The binder covered a surface of the DNA-directed RNA polymerase subunit from leotiomyceta where largely hydrophobic strands lie between a polar, charged helix and a loop bearing arginine and phenylalanine.

Target sequence: MFILTTFDDLVQIPPHGFVNNQITEQDLEDRINEKYSNKIVQKVGLCICVYDLLKASDGLIGHGTGNANVNVQFRMIVFRPFKGEIITGVIQRCTPEGIRITTRFFDDIFVPPTMLFEGCVYNESEKTWVWETEGDPIYLDEGTIVNVRVEAEKWNDQAPAPPKIRKPGDPEPDPVVEHRVPYSIEASMGEPGLGGVDWW

Starting design, an 80-residue minibinder: MSEEEMYILIFRKLVRILKRHGVDVSLSIDGDGISVFLGDDDGAVLDLDNFSMENLQEIFYYLIKAFLRELERRRRRRRR

Modelled complex:
Amino acid sequence: MFILTTFDDLVQIPPHGFVNNQITEQDLEDRINEKYSNKIVQKVGLCICVYDLLKASDGLIGHGTGNANVNVQFRMIVFRPFKGEIITGVIQRCTPEGIRITTRFFDDIFVPPTMLFEGCVYNESEKTWVWETEGDPIYLDEGTIVNVRVEAEKWNDQAPAPPKIRKPGDPEPDPVVEHRVPYSIEASMGEPGLGGVDWW
Amino acid sequence: MSEEEMYILIFRKLVRILKRHGVDVSLSIDGDGISVFLGDDDGAVLDLDNFSMENLQEIFYYLIKAFLRELERRRRRRRR
């Protein structure tokens, strides 16, 4: 679920970021986290925080700003689940198009209807998915702790979706289309051991 | 590196950074179990009577979310 990824970058440290006219490792880490933490880097994943610094240049003062420019090489802790990995999360939302799962810090995990348990049906009145078993029906309510298997990752590095211009007669846009997010996970819960953590 | 070693490493990093930024990480023990929280938020609870690895993961998810939220808050202040 979490990996180490090596980055090379140039970071700027303002004059108040110096301690005794020196740039500390903590100042560099703070600047890197400010730049990268909670950001999606295309083909890399969701950046969490710096693991360590591998190299750092001496600071160079930029003209007209007084900032130091430091070349850094570091390892970033990155959220990027691999195919076949089991993710524990919480059902955040049920729609006819599937189920959204959250890990609190990452919400773009989707289980499409075709990847639910056989016999799952969407109940429009309760706005939840129901697994109609041979026994009592099992509800996939919001707040349920579930295990899902990663089946695919999806990348979208396009600009934000253009404003939708609706013409008379155009169909309503699908509000649960997730192709606009920069990074998402498609997951399944249709096999034994998946779904509610208490089911097995 | 094992998944457990990675979680321990993430935990140590995030707690150290939060403390450096003046964000208090609090633990309390009561009838609900062990609560981990930052400031006045609702936190996350480890139920010791019904311990599971999934419940332990919720503590790590909470801490990661709290850290990322703190970083976004700091970014907004620097832009102003």
């Amino acid at each position: 679920m979490f990996i180490l990824t090596t980055f090379d970058d140039l970071v700027q440290i303002p004059p108040h970021g110096f301690v005794n006219n020196q740039i500390t490792e903590q100042d560099l880490e703070d600047r890197i986290n400010e730049k990268y933490s909670n950001k999606i880097v295309q083909k890399v994943g969701l950046c969490i925080c710096v693991y360590d610094l591998l190299k750092a240049s001496d600071g160079l003062i930029g003209h007209g700003t007084g900032n130091a420019n430091v070349n850094v090489q570091f390892r970033m802790i990155v959220f990027r689940p691999f195919k076949g990995e089991i993710i524990t999360g919480v059902i955040q939302r049920c729609t006819p198009e599937g189920i959204r799962i959250t890990t609190r810090f990452f919400d773009d995990i989707f289980v499409p209807p075709t990847m639910l348990f056989e016999g799952c049906v969407y109940n429009e009145s309760e706005k939840t998915w129901v697994w109609e078993t041979e026994g009592d029906p099992i509800y996939l309510d919001e707040g349920t702790i579930v295990n899902v298997r990663v089946e695919a990752e999806k990348w979208n590095d396009q600009a934000p979706a253009p404003p939708k211009i609706r013409k008379p007669g155009d169909p309503e846009p699908d509000p649960v289309v997730e192709h606009r997010v920069p990074y998402s996970i498609e997951a399944s819960m249709g096999e034994p051991g998946l779904g509610g953590v208490d089911w097995w | 590196m094992s998944e457990e070693e990675m979680y321990i490493l993430i935990f140590r990093k995030l707690v150290r950074i939060l403390k450096r930024h003046g964000v208090d990480v609090s633990l309390s023990i009561d009838g609900d179990g062990i609560s981990v929280f930052l400031g006045d938020d609702d936190g996350a609870v480890l139920d010791l009577d019904n311990f599971s690895m999934e419940n332990l993961q919720e503590i790590f998810y909470y801490l990661i979310k709290a850290f990322l939220r703190e970083l976004e808050r700091r970014r907004r202040r620097r832009r102003r």

Binder helix 1 lay against target Phe2, Cys49, Tyr51 and Ile77, while helix 2 ran from target Thr88, Arg104 and Phe105 past Ile48 to Glu34, Ser37 and Asn38. All structures were modeled, and every binding outcome was predicted from them rather than measured. Each mutant carried substitutions in the binder and was compared with the baseline, the best design at that point.

## Mutant Y62A

When Y62A was introduced into the baseline, predicted binding was essentially unchanged. Ala62 in binder helix 2 still touched target Arg104, as tyrosine had, suggesting that the ring added little. The starting design remained the baseline.

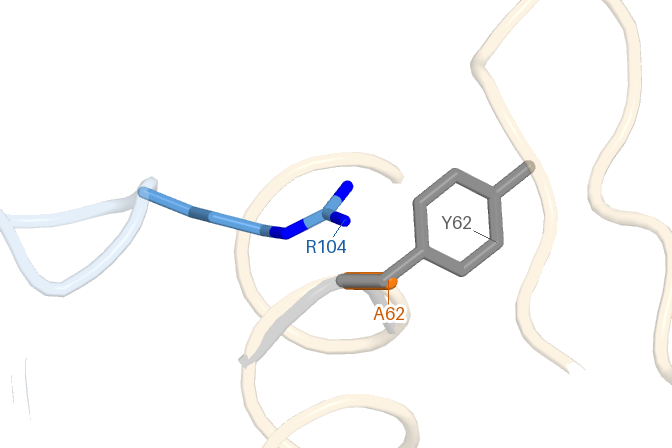
Y62A beside target Arg104, with the old side chain in gray, the new one in orange and the target in blue. In every panel, a dashed line is a polar contact in that particular model; a bond that most other predictions lack is treated as absent in the text.

## Mutant R20K

R20K was predicted to destabilize binding and was not kept. Like arginine, Lys20 in binder helix 1 contacted target Gln26 and formed a salt bridge with Asp30, so the local contacts did not explain the decline. Elsewhere, binder Leu14 lost contact with target Cys49.

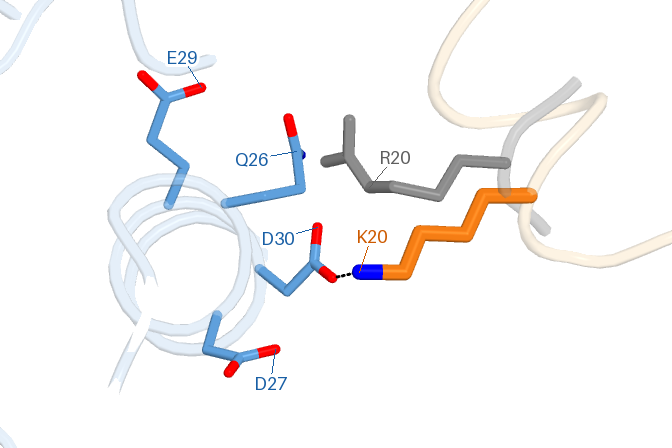
R20K with target Gln26, Asp27, Glu29 and Asp30.

## Mutant E58I/F67Y

Here E58I/F67Y raised predicted binding. In binder helix 2, Ile58 traded a salt bridge with target Arg104 for marginal contacts. Binder Tyr67 kept the phenylalanine's contact with target Cys49 and added hydrogen bonds to Ser37 and the Ile48 backbone. A hydroxyl-bearing ring plausibly suited this border between nonpolar and polar surface, although neither substitution was tested alone. Both entered the baseline.

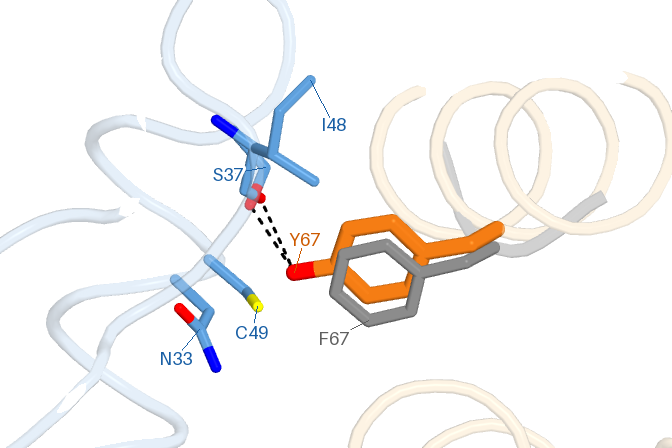
F67Y with target Asn33, Ser37, Ile48 and Cys49.

## Mutant K13A/E72L

Were K13A/E72L adopted, the model indicated, the target would be held more weakly. Lys13 in binder helix 1 had lain against target Cys49 and Tyr51 and hydrogen-bonded to the Val50 and Tyr51 backbone; alanine, short and lacking the amine, only grazed Cys49. In binder helix 2, Leu72 lost the glutamate's hydrogen bond to target Asn38. The binder also shifted, further obscuring each substitution's share, and the pair was discarded.

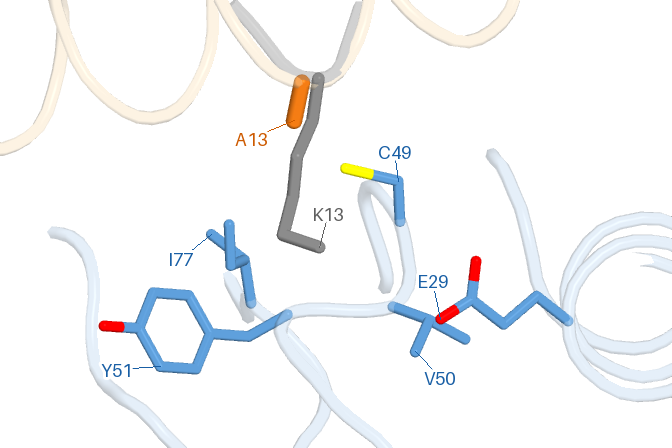
K13A with target Glu29, Cys49, Val50, Tyr51 and Ile77.

## Mutant Y62E/E72R

With Y62E/E72R in place, the binder roughly matched the baseline in predicted binding. Binder Glu62 gained a salt bridge with target Arg104, while binder Arg72 gave up the hydrogen bond to target Asn38. The effects may have cancelled, or both may have been small. Neither substitution was retained.

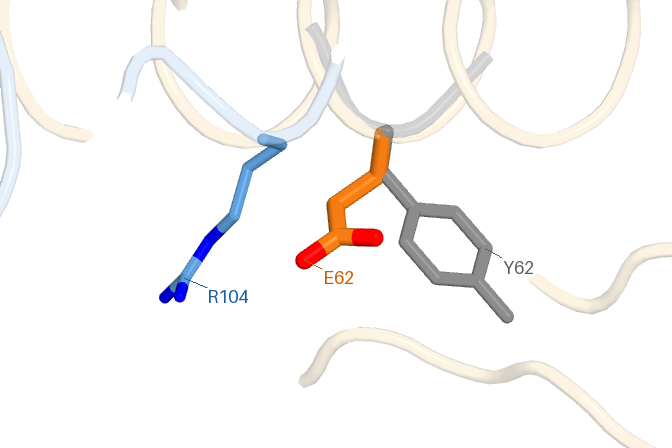
Y62E beside target Arg104.

## Mutant Y62Q

The modeled interaction between the target and the Y62Q mutant was essentially unaffected, and the baseline stood. Binder Gln62 rested against target Arg104, as tyrosine and alanine had, reinforcing the impression of a tolerant position.

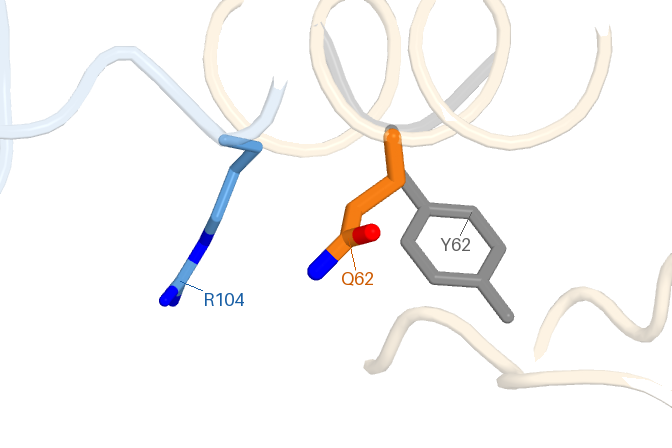
Y62Q beside target Arg104.

## Mutant L38I/E54D

Introducing L38I/E54D left predicted binding about the same. Position 38, in a binder strand, made no lasting target contact with either side chain. In binder helix 2, the shorter Asp54 still reached target Val197 but no longer Thr88, and binder Leu68 regained a contact with target Ile48. The pair was not carried forward.

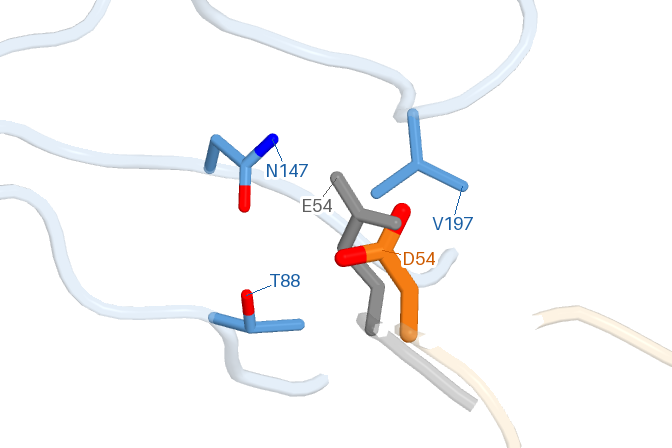
E54D with target Thr88, Asn147 and Val197.

## Mutant L9E

L9E was predicted to be neutral for binding and was not kept. Glu9 in binder helix 1 preserved the leucine's contact with target Tyr51, perhaps through its methylene groups. Binder Lys13 lost its hydrogen bond to the target Val50 backbone at no evident cost.

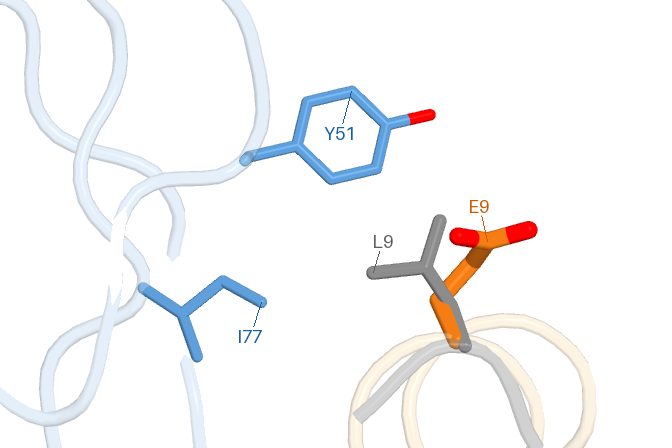
L9E with target Tyr51 and Ile77.

## Mutant Y61I

Here Y61I greatly lowered predicted binding. Tyr61 in binder helix 2 had spanned target Met1, Thr88, Thr103, Arg104 and Phe105, with a hydrogen bond to the Thr88 backbone. Isoleucine reached only Thr103 and Arg104, probably because it lacks the ring's length and hydroxyl. Binder Lys13 and Leu14 also lost contact with target Cys49. The baseline kept its tyrosine.

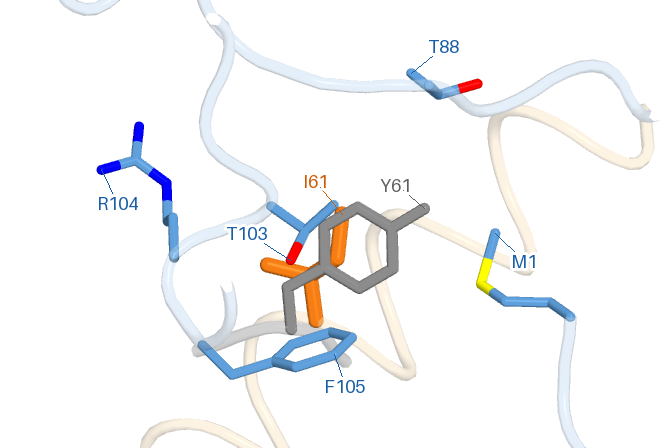
Y61I with target Met1, Thr88, Thr103, Arg104 and Phe105.

## Mutant I64W

With I64W adopted, the target was expected to be held more tightly. Ile64 in binder helix 2 had touched target Phe2 and Phe105, whereas tryptophan lay against Asn38 and Ile48. The binder shifted, bringing its Glu3 and Tyr7 onto target Met1 while giving up some contacts with target Leu4, Cys49 and Thr88. The gain may therefore have reflected both the broad indole surface and the new seating. This mutant became the baseline.

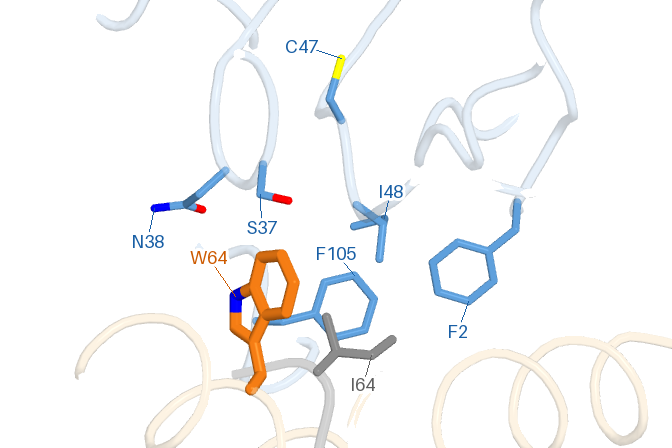
I64W with target Phe2, Ser37, Asn38, Cys47, Ile48 and Phe105.

## Mutant E54R/F60P

Carrying E54R/F60P, the binder underperformed the baseline in predicted binding. Binder Arg54 exchanged the glutamate's contact with target Ile145 for a place beside the like-charged Arg104. Binder Phe60 had nestled among target Phe2, Ile48 and Phe105, but proline scarcely reached Phe105. Charge repulsion, lost hydrophobic contact and proline's tendency to disrupt helices could each have contributed. Both substitutions were dropped.

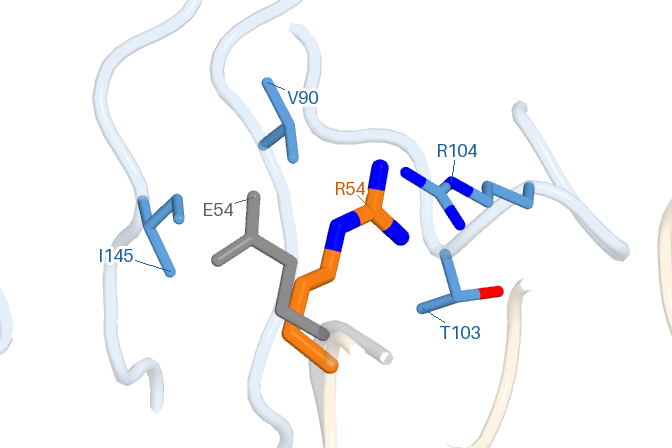
E54R with target Val90, Thr103, Arg104 and Ile145.

## Mutant R75L

The computed interaction with the target was little affected by R75L. Arg75 in binder helix 2 had hydrogen-bonded to the backbone of target Glu34 and Ser37, but sat near the positive Lys39. Leucine simply leaned on Glu34, so relief of repulsion may have offset the lost bonds. The baseline was unchanged.

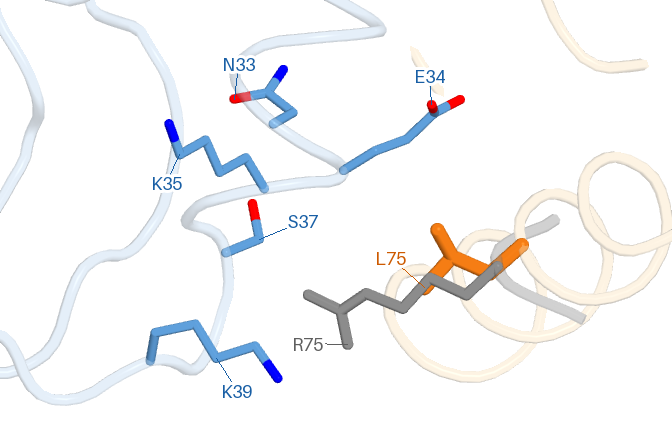
R75L with target Asn33, Glu34, Lys35, Ser37 and Lys39.

## Mutant M53E/Q57N

When M53E/Q57N was introduced, predicted binding stayed about level. In binder helix 2, Glu53 kept the methionine's contact with target Thr88 and added a hydrogen bond to its backbone, without evident benefit. Binder Asn57, like glutamine, bonded to that backbone and touched target Thr103. The pair was not retained.

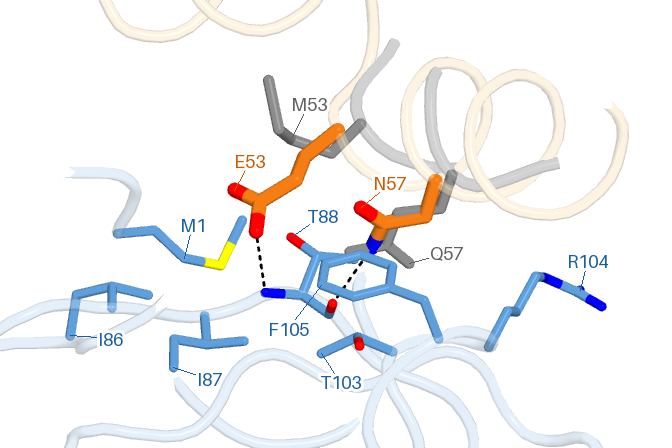
M53E/Q57N with nearby target residues, including Thr88, Thr103 and Arg104.

## Mutant L9M/F60M

The prediction for L9M/F60M was neutral, and the baseline stood. Binder Met9 reached target Ile77 as well as Tyr51, while binder Met60 kept target Phe105 but lost Phe2 and Ile48. A flexible hydrophobic side chain may have sufficed at position 60, or the added contact at position 9 may have masked a loss.

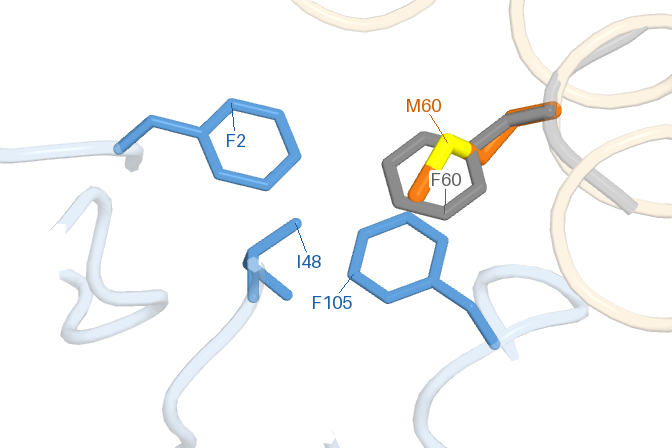
F60M with target Phe2, Ile48 and Phe105.

## Mutant Q57N

Here Q57N alone kept predicted binding steady and was not adopted. The shorter amide preserved the hydrogen bond to the target Thr88 backbone and the contact with Thr103. A salt bridge formed between binder Glu54 and target Arg104, with no apparent net gain.

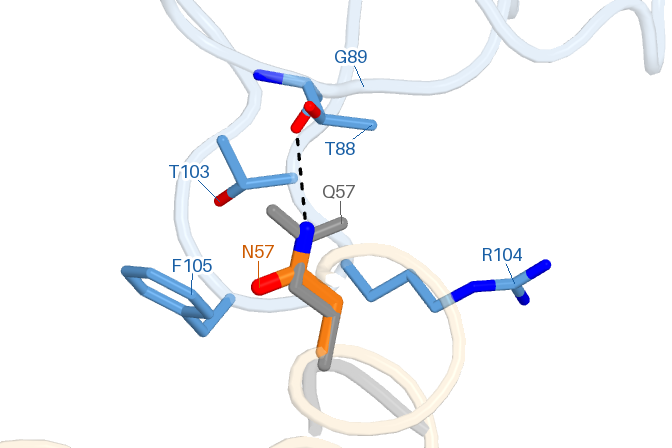
Q57N with target Thr88, Gly89, Thr103, Arg104 and Phe105.

## Final design and target preferences

The best design carried E58I/I64W/F67Y. It was predicted to bind far better than the start, and its interface was modeled with confidence.

Final sequence: MSEEEMYILIFRKLVRILKRHGVDVSLSIDGDGISVFLGDDDGAVLDLDNFSMENLQIIFYYLWKAYLRELERRRRRRRR

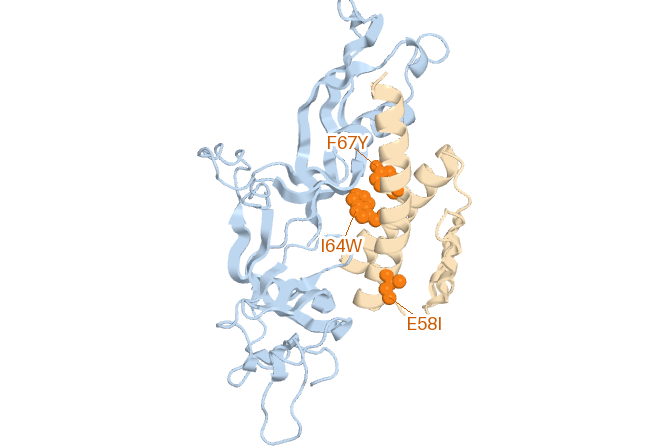
The final complex, with the target in pale blue, the binder in pale orange and the side chains that differ from the start as orange spheres.

The predictions favored large aromatic side chains along binder helix 2. The clearest evidence supported Tyr61, by target Arg104, and Trp64, against target Asn38 and Ile48. Binder Tyr67, hydrogen-bonded to target Ser37, was favored jointly with binder Ile58. On helix 1, the models preferred arginine to lysine at position 20, opposite target Asp30. Paired substitutions gave weaker support for keeping binder Lys13, which bonded to the target backbone, and a sizable hydrophobic residue at position 60.

Binder positions 9, 57, 62 and 75 tolerated the replacements tried, and new salt bridges to target Arg104 brought no clear predicted benefit. The predictions argued against isoleucine at position 61, against removing the hydrogen-bonding side chains at 13 and 72 together, and against combining arginine at 54 with proline at 60.